Q: The target is a DUF5615 domain-containing protein from Deinococcus: MNPHGYLLDENLSPRLRLGFAEEWRVVHARELGDQPTDLALWEYARAERLVLVTKDADFTDMALLQGHPPPWVVRLHCGNLRARDMRLFLEAHWQTVEARLPECGVINVYPDRVEGLILAAGP

The starting nanobody, numbered sequentially: QVQLVETGGGLVQAGGSLRLSCATSGFTISFRGMGWYRQAPGKERELVASILSNGNTNYADSVKGRFTISRDNAKNTISLEMNSLKPDDTAVYYCNIRNAFGNPSGNWGQGTQVTVSS

Computed backbone of the complex, before any changes:
């Protein structure tokens, strides 16, 4: 049960897709419309089996409530980085992020560590 | 810990075929992208072919239609079938991880020499 690609949240630069290897499907939120709702992004990522890359805690909350992927959520705890520094931040951690997939439904990426969470089926 | 062992290289005439194999240990390839790379004398190592964990593949333009990458997750191996070989394909061939940002790990095997005579 492997992810098929990535969905970048609207708060992330569309230019980040240029850092991803070309064989990966990478979709930016703006491709789904002007100001899509969090639910619309969630349902698209779920249906398309995507990893939702975001800075927003709301998608983490949605993952905990659903209790299983898809989608997977990668939450970035990096603040506002310039484009070069954002790419470097992602590149520095992505081997570890991938080591947590597909098992972890939520992966938190900090400047100094990566923490994965295996989602339990709901209560 | 991580080990990558390439085999199957050799000397072949132009137009011939070879099949390379990469045995991996210290990690499971089932959830990782993998790639074949090559390095000719005096050149930088370059990606030749890649295969994602979902089975999607990509090839360098110079080898499209001639080379086929495959994976066997149960045996923890990847392979490269090389057909219609040309002298320009002469290089040491390596396998490695290829993450979503196109980066290999820093841990390389010894590689396997492929030499194509004209």
């Amino acid at each position: 049960m492997n992810p098929h690609g990535y969905l970048l949240d609207e708060n992330l630069s569309p230019r980040l897709r240029l850092g991803f290897a070309e064989e990966w499907r990478v979709v930016h939120a703006r491709e789904l419309g002007d100001q899509p709702t969090d639910l619309a992004l969630w349902e698209y990522a779920r249906a398309e089996r995507l990893v939702l890359v975001t800075k927003d805690a709301d998608f983490t909350d949605m993952a905990l409530l659903q209790g299983h992927p898809p989608p997977w959520v990668v939450r970035l705890h990096c603040g506002n980085l310039r484009a070069r520094d954002m790419r470097l931040f992602l590149e520095a951690h992505w081997q570890t992020v991938e080591a947590r997939l597909p098992e972890c439904g939520v992966i938190n990426v900090y400047p100094d560590r990566v923490e994965g969470l295996i989602l339990a089926a709901g209560p | 810990q991580v080990q990558l062992v390439e085999t199957g290289g050799g000397l072949v005439q132009a137009g011939g075929s070879l099949r390379l194999s990469c045995a991996t240990s210290g990690f499971t390839i089932s959830f990782r992208g993998m790639g074949w790379y090559r390095q000719a004398p005096g050149k930088e190592r370059e990606l030749v072919a890649s295969i994602l964990s979902n089975g999607n593949t990509n090839y360098a333009d110079s080898v499209k239609g001639r080379f086929t990458i495959s994976r066997d997750n149960a045996k923890n191996t990847i392979s490269l079938e090389m057909n219609s070989l040309k002298p320009d394909d002469t290089a040491v061939y390596y396998c490695n991880i290829r993450n979503a940002f196109g980066n290999p790990s820093g841990n390389w095997g010894q590689g396997t020499q492929v030499t194509v005579s004209s």

A: All structures and binding changes here are computed predictions, with nothing measured in a lab.

Q: The first step puts serine in place of Asn99 and proline in place of Ala100, in the binder's CDR3. What happens?

A: Asn99 rests against target Gln95, while Ala100 touches Tyr6, Phe20 and Trp24 and forms backbone hydrogen bonds with Ala21 and Glu98. Computed binding goes down sharply, leaving no reliable pose. Proline lacks a backbone NH, which may disrupt that bonding.

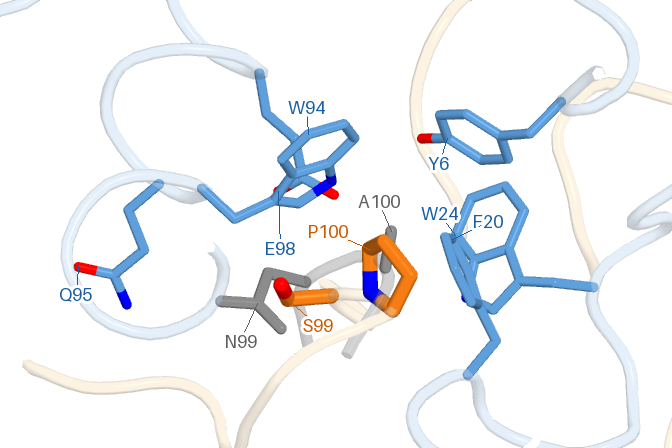
Proline in place of Ala100 and serine in place of Asn99 (old gray, new orange), near target Trp24 and Gln95 (blue). Each close-up shows one of several predicted models, with close polar atoms joined by dashes; the text counts only contacts that most of the models share.

Q: What about serine in place of Ala100, with methionine in place of Ser105, which grazes target Gln95?

A: Predicted affinity falls steeply, again without a trustworthy pose. A hydroxyl may suit Ala100's aromatic surroundings poorly, though methionine could share the blame.

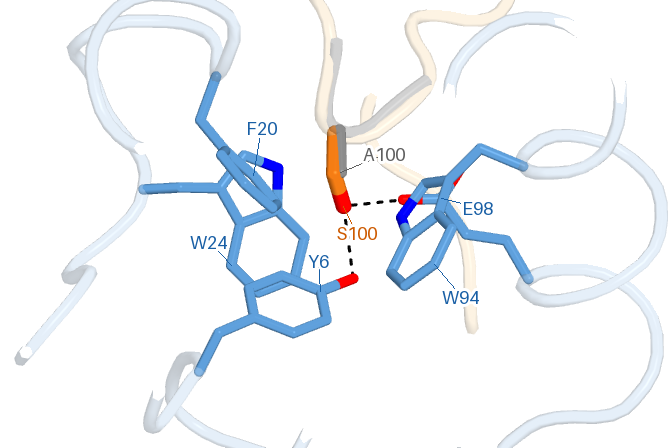
Serine in place of Ala100, near target Tyr6, Phe20 and Trp24.

Q: And histidine in place of Asn54, with isoleucine in place of Phe101?

A: Asn54, in CDR2, brushes target His4; Phe101, in CDR3, lies against Gly19, Phe20, Leu90, Glu91 and Trp94. Predicted binding is improved, and both replacements stay. His54 packs against His4, Ile101 keeps most of the largely hydrophobic patch, and binder Asn99 gains a hydrogen bond to Gln95. Either replacement could be responsible.

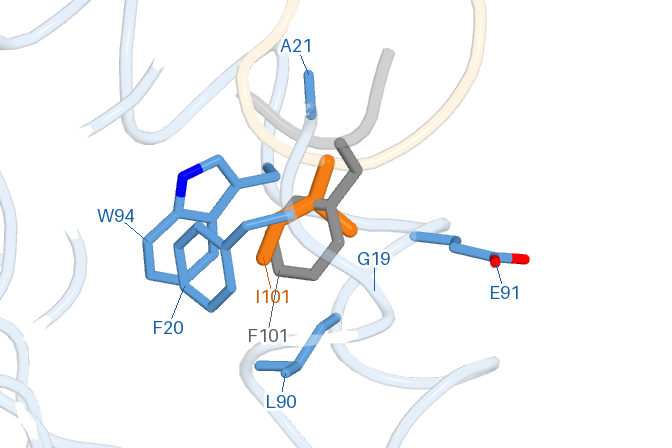
Isoleucine in place of Phe101, near target Phe20, Leu90 and Trp94.

Q: Next, arginine in place of Asn103, which only skims target Gln95?

A: Computed binding goes down a long way. Arginine finds no lasting partner, and binder Asn99 and Ser105 lose hydrogen bonds to Gln95, suggesting a disturbed CDR3.

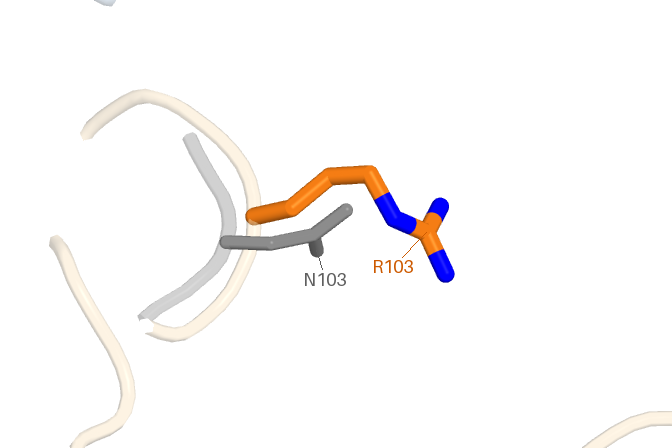
Arginine in place of Asn103, with no target residue close enough to draw.

Q: How does alanine in place of Gly33, in CDR1, fare?

A: Gly33 hardly reaches target Trp24. Predicted affinity rises, and alanine joins the best design so far. Its methyl group meets the tryptophan, probably filling a small gap, although binder Asn58 loses a hydrogen bond to Glu22.

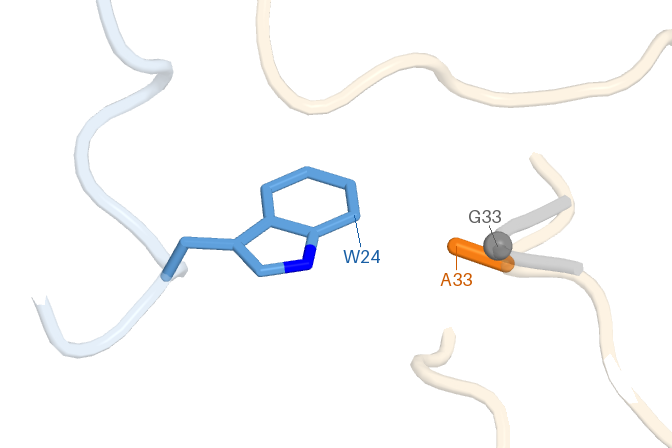
Alanine in place of Gly33, beside target Trp24.

Q: Tyrosine in place of Leu52, with lysine in place of Gly102?

A: Leu52, in CDR2, sits against target Glu23 and Trp24; Gly102 grazes Glu91. Predicted binding is greatly reduced, with no dependable pose. Either larger side chain might crowd the interface.

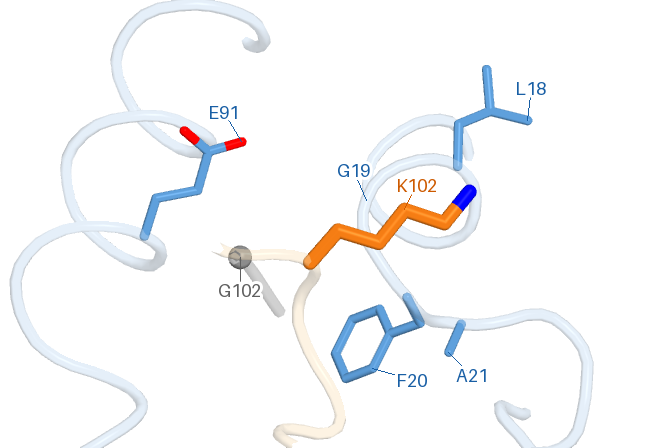
Lysine in place of Gly102, near target Gly19, Phe20 and Glu91.

Q: What of tryptophan in place of Phe31 and tyrosine in place of Ile101?

A: Phe31, in CDR1, touches target Asn2 and Pro102, while Ile101 covers the Phe20 patch. Predicted affinity falls sharply. Trp31 reaches more residues and Tyr101 retains the patch, but binder Asn58 and Arg98 stop packing against Glu23 and Trp24, respectively. The added bulk may shift the binder.

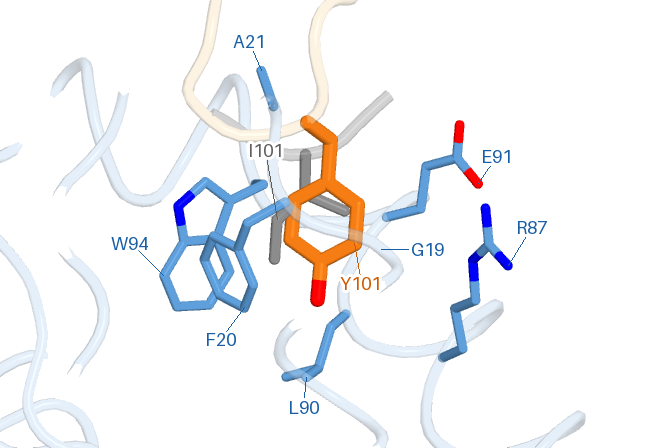
Tyrosine in place of Ile101, near target Phe20, Leu90 and Trp94.

Q: And tryptophan in place of Ile101, on that patch, with histidine in place of Pro104, which brushes target Gln95?

A: Computed binding goes down heavily. Trp101 extends to target Leu16 and Arg87, but His104 makes no stable contact and binder Asn99 loses its bond to Gln95. The larger ring or the missing proline may reshape CDR3.

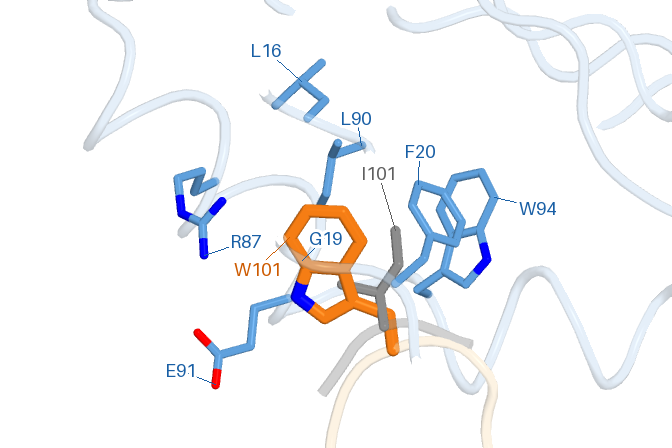
Tryptophan in place of Ile101, near target Leu16, Phe20 and Arg87.

Q: Arginine in place of Leu52, with glutamine in place of Asn99?

A: Leu52 leans on target Glu23 and Trp24, and Asn99 hydrogen-bonds to Gln95. Predicted binding is much reduced. Arg52 bonds to the backbone of His4 and Glu23, while Gln99 touches Gln95 without bonding. Both may be too long.

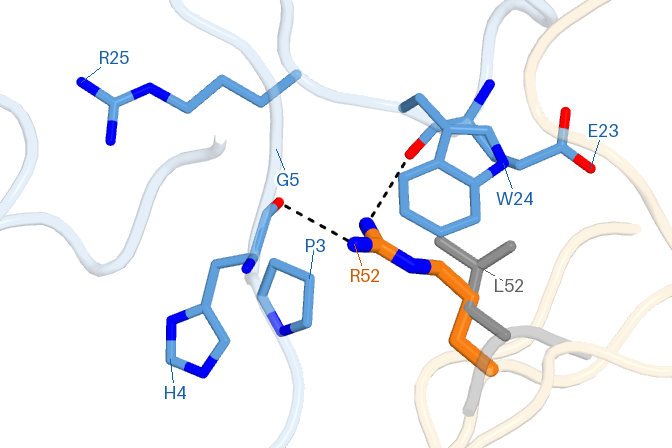
Arginine in place of Leu52, near target His4, Glu23 and Trp24.

Q: What does asparagine in place of Thr28 do?

A: Thr28, in CDR1, has no regular target contact. Predicted binding is essentially unchanged, so threonine stays. Asparagine finds no partner either, which probably explains it.

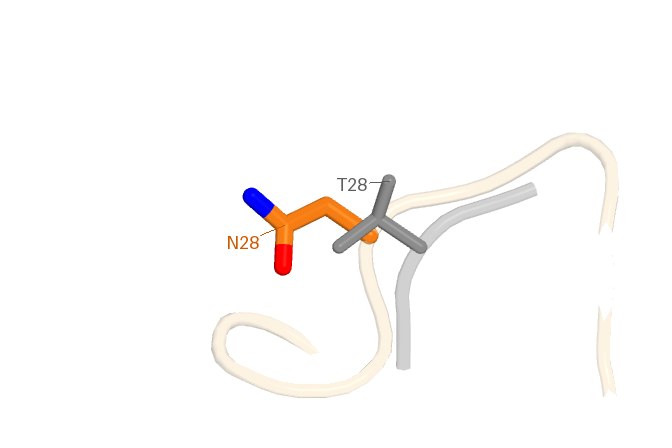
Asparagine in place of Thr28, with no target residue close enough to draw.

Q: And phenylalanine in place of Leu52, against target Glu23 and Trp24?

A: Predicted affinity falls steeply, and no convincing pose remains. This replacement comes alone, suggesting that the site needs leucine's shape as well as its hydrophobicity.

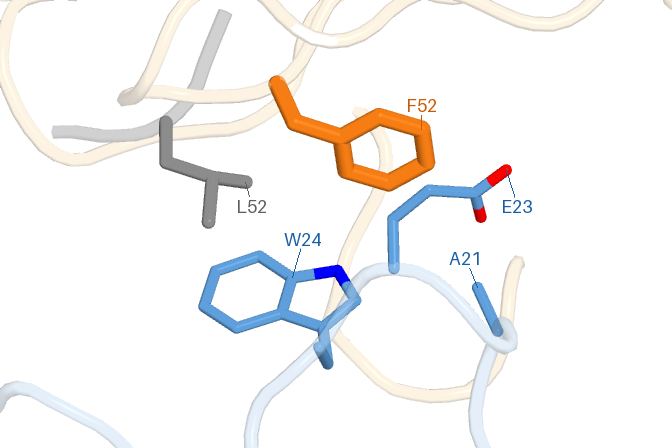
Phenylalanine in place of Leu52, near target Glu23 and Trp24.

Q: How about valine in place of Ile29, with serine in place of Asn99?

A: Ile29, in CDR1, makes no lasting target contact; Asn99 bonds to target Gln95. Computed binding goes up, and both are carried forward. Ser99 still touches Gln95 but now bonds to Glu98, while binder His54 gains a bond to Pro3's backbone and Asn103 one to Gln95. Serine plausibly helps, making proline the likelier culprit in the first step, though Val29 could act indirectly.

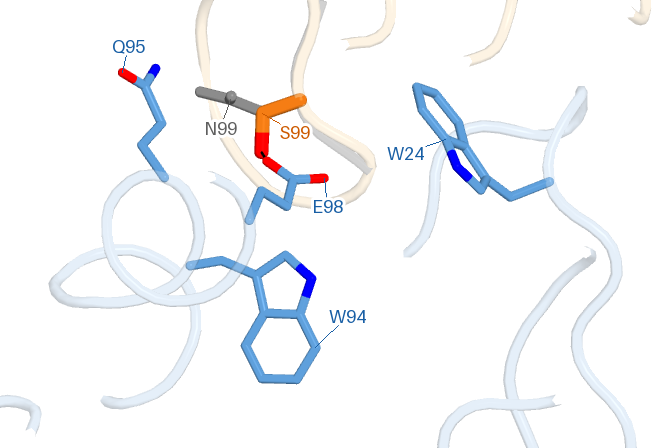
Serine in place of Asn99, near target Gln95 and Glu98.

Q: Isoleucine in place of Leu52, with glycine in place of Arg98?

A: Both original residues touch target Trp24 and Glu23, with CDR3's Arg98 forming a salt bridge to the latter. Predicted binding is severely reduced. Ile52 keeps leucine's partners, but Gly98 offers only a backbone bond to Gln95. The lost charge pair probably matters, though isoleucine may also hurt.

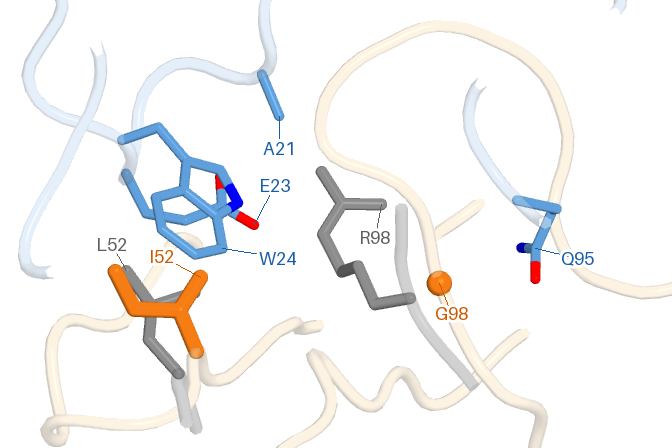
Glycine in place of Arg98 and isoleucine in place of Leu52, near target Glu23 and Trp24.

Q: What about glycine in place of His54 and phenylalanine in place of Ile101?

A: His54 engages target Pro3 and His4; Ile101 sits on the Phe20 patch. Predicted affinity falls. Phe101 spreads to Leu16 and Arg87, but Gly54 loses hold of the target. That loss may outweigh the wider coverage, or the ring may fit less well.

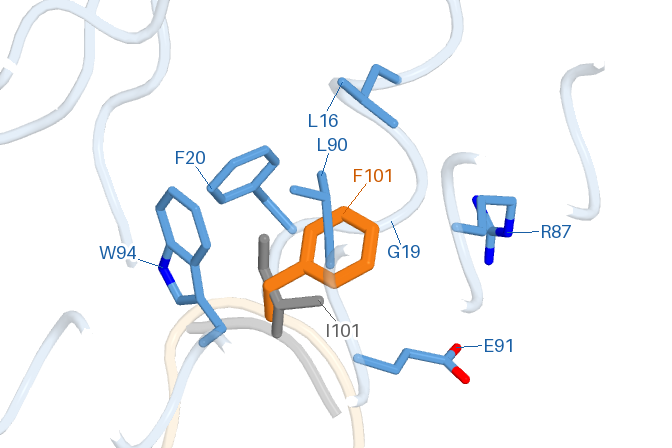
Phenylalanine in place of Ile101, near target Leu16, Phe20 and Arg87.

Q: Lysine in place of Arg32, with glutamine in place of Ser105?

A: Arg32, in CDR1, lies along target Glu98 and Ala99; Ser105 skims Gln95. Computed binding goes down. Lys32 trades that packing for a bond to Glu98's backbone, and Gln105 still only skims Gln95. Arginine's broad, flat end may cover this helix better.

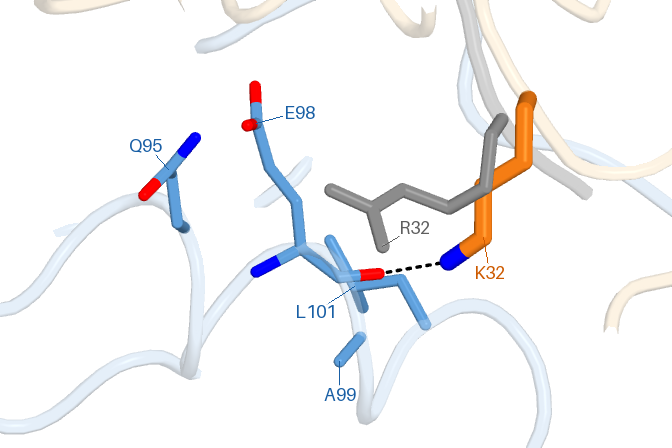
Lysine in place of Arg32, near target Glu98 and Ala99.

Q: And isoleucine in place of Leu52, with asparagine in place of Ser99?

A: Leu52 meets target Glu23 and Trp24, while Ser99 bonds to Glu98. Predicted affinity falls a long way. Asn99 bonds to Gln95 instead, and although Ile52 keeps its partners, binder Ala33 loses Trp24. Asparagine is tolerated in earlier designs, so isoleucine's different branching may contribute.

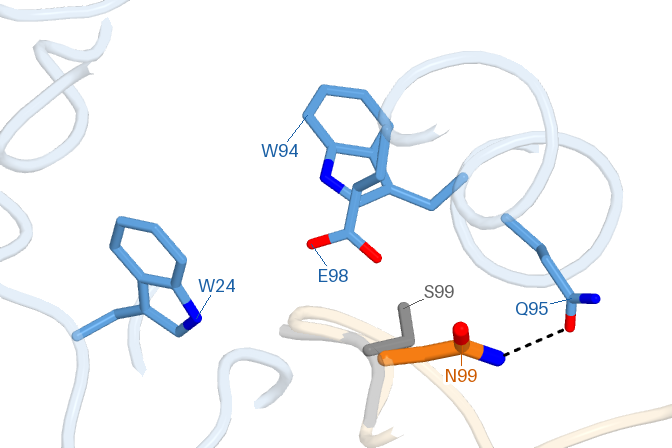
Asparagine in place of Ser99, near target Gln95 and Glu98.

Q: Histidine in place of Phe31, with tryptophan in place of Ala100?

A: Phe31 rests on target Pro102; Ala100 touches Trp24 and bonds through its backbone to Ala21 and Glu98. Computed binding goes down drastically, with no credible pose. Tryptophan probably overfills alanine's space, though histidine's effect cannot be separated.

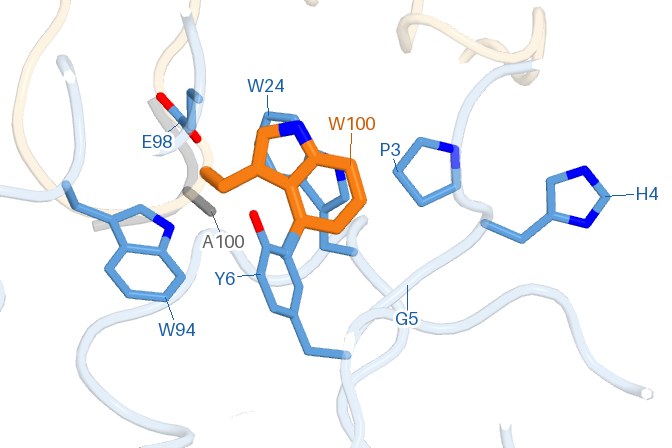
Tryptophan in place of Ala100, near target Tyr6, Trp24 and Trp94.

Q: What about threonine in place of Arg98 and alanine in place of Ile101?

A: Arg98 pairs with target Glu23, and Ile101 covers the Phe20 patch. Predicted binding is greatly reduced, and the pose becomes uncertain. Threonine cannot form the salt bridge and alanine offers little hydrophobic surface, so both may cost something.

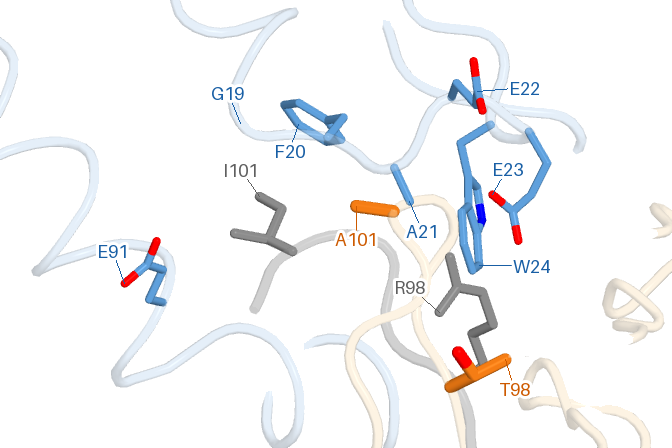
Alanine in place of Ile101 and threonine in place of Arg98, overlaid on the earlier pose near target Phe20 and Glu23.

Q: Which design is best overall, and what does this target want?

A: The design from the twelfth step, carrying Val29, Ala33, His54, Ser99 and Ile101, has a confident modelled interface and far better predicted binding than the start: QVQLVETGGGLVQAGGSLRLSCATSGFTVSFRAMGWYRQAPGKERELVASILSHGNTNYADSVKGRFTISRDNAKNTISLEMNSLKPDDTAVYYCNIRSAIGNPSGNWGQGTQVTVSS

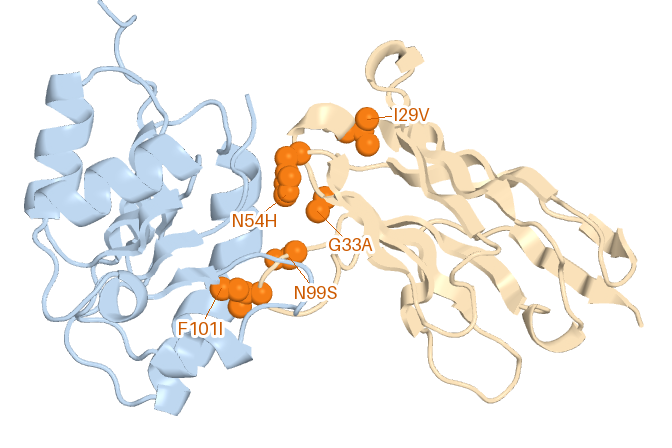
The final complex, with the target pale blue, the binder pale orange and the changed side chains as orange spheres.

The predictions favor surrounding target Trp24 with compact hydrophobic side chains at binder Ala33, Leu52 and Ala100, with Ala100's backbone free to bond to Ala21 and Glu98. They favor a positive Arg98 opposite target Glu23, and a medium-sized hydrophobic Ile101 against target Phe20, Leu90 and Trp94. Around this core, a small polar Ser99 bonds to target Glu98, Arg32 lies along the same helix, Phe31 covers target Pro102, and His54 engages target Pro3 and His4.

They argue against phenylalanine at binder position 52 and arginine at 103. Less certainly, since these replacements come in pairs, they disfavor other changes to Leu52 or Ala100, losing Arg98, and very large or very small side chains at 101. Extra contacts from a bulkier residue do not by themselves improve predicted binding.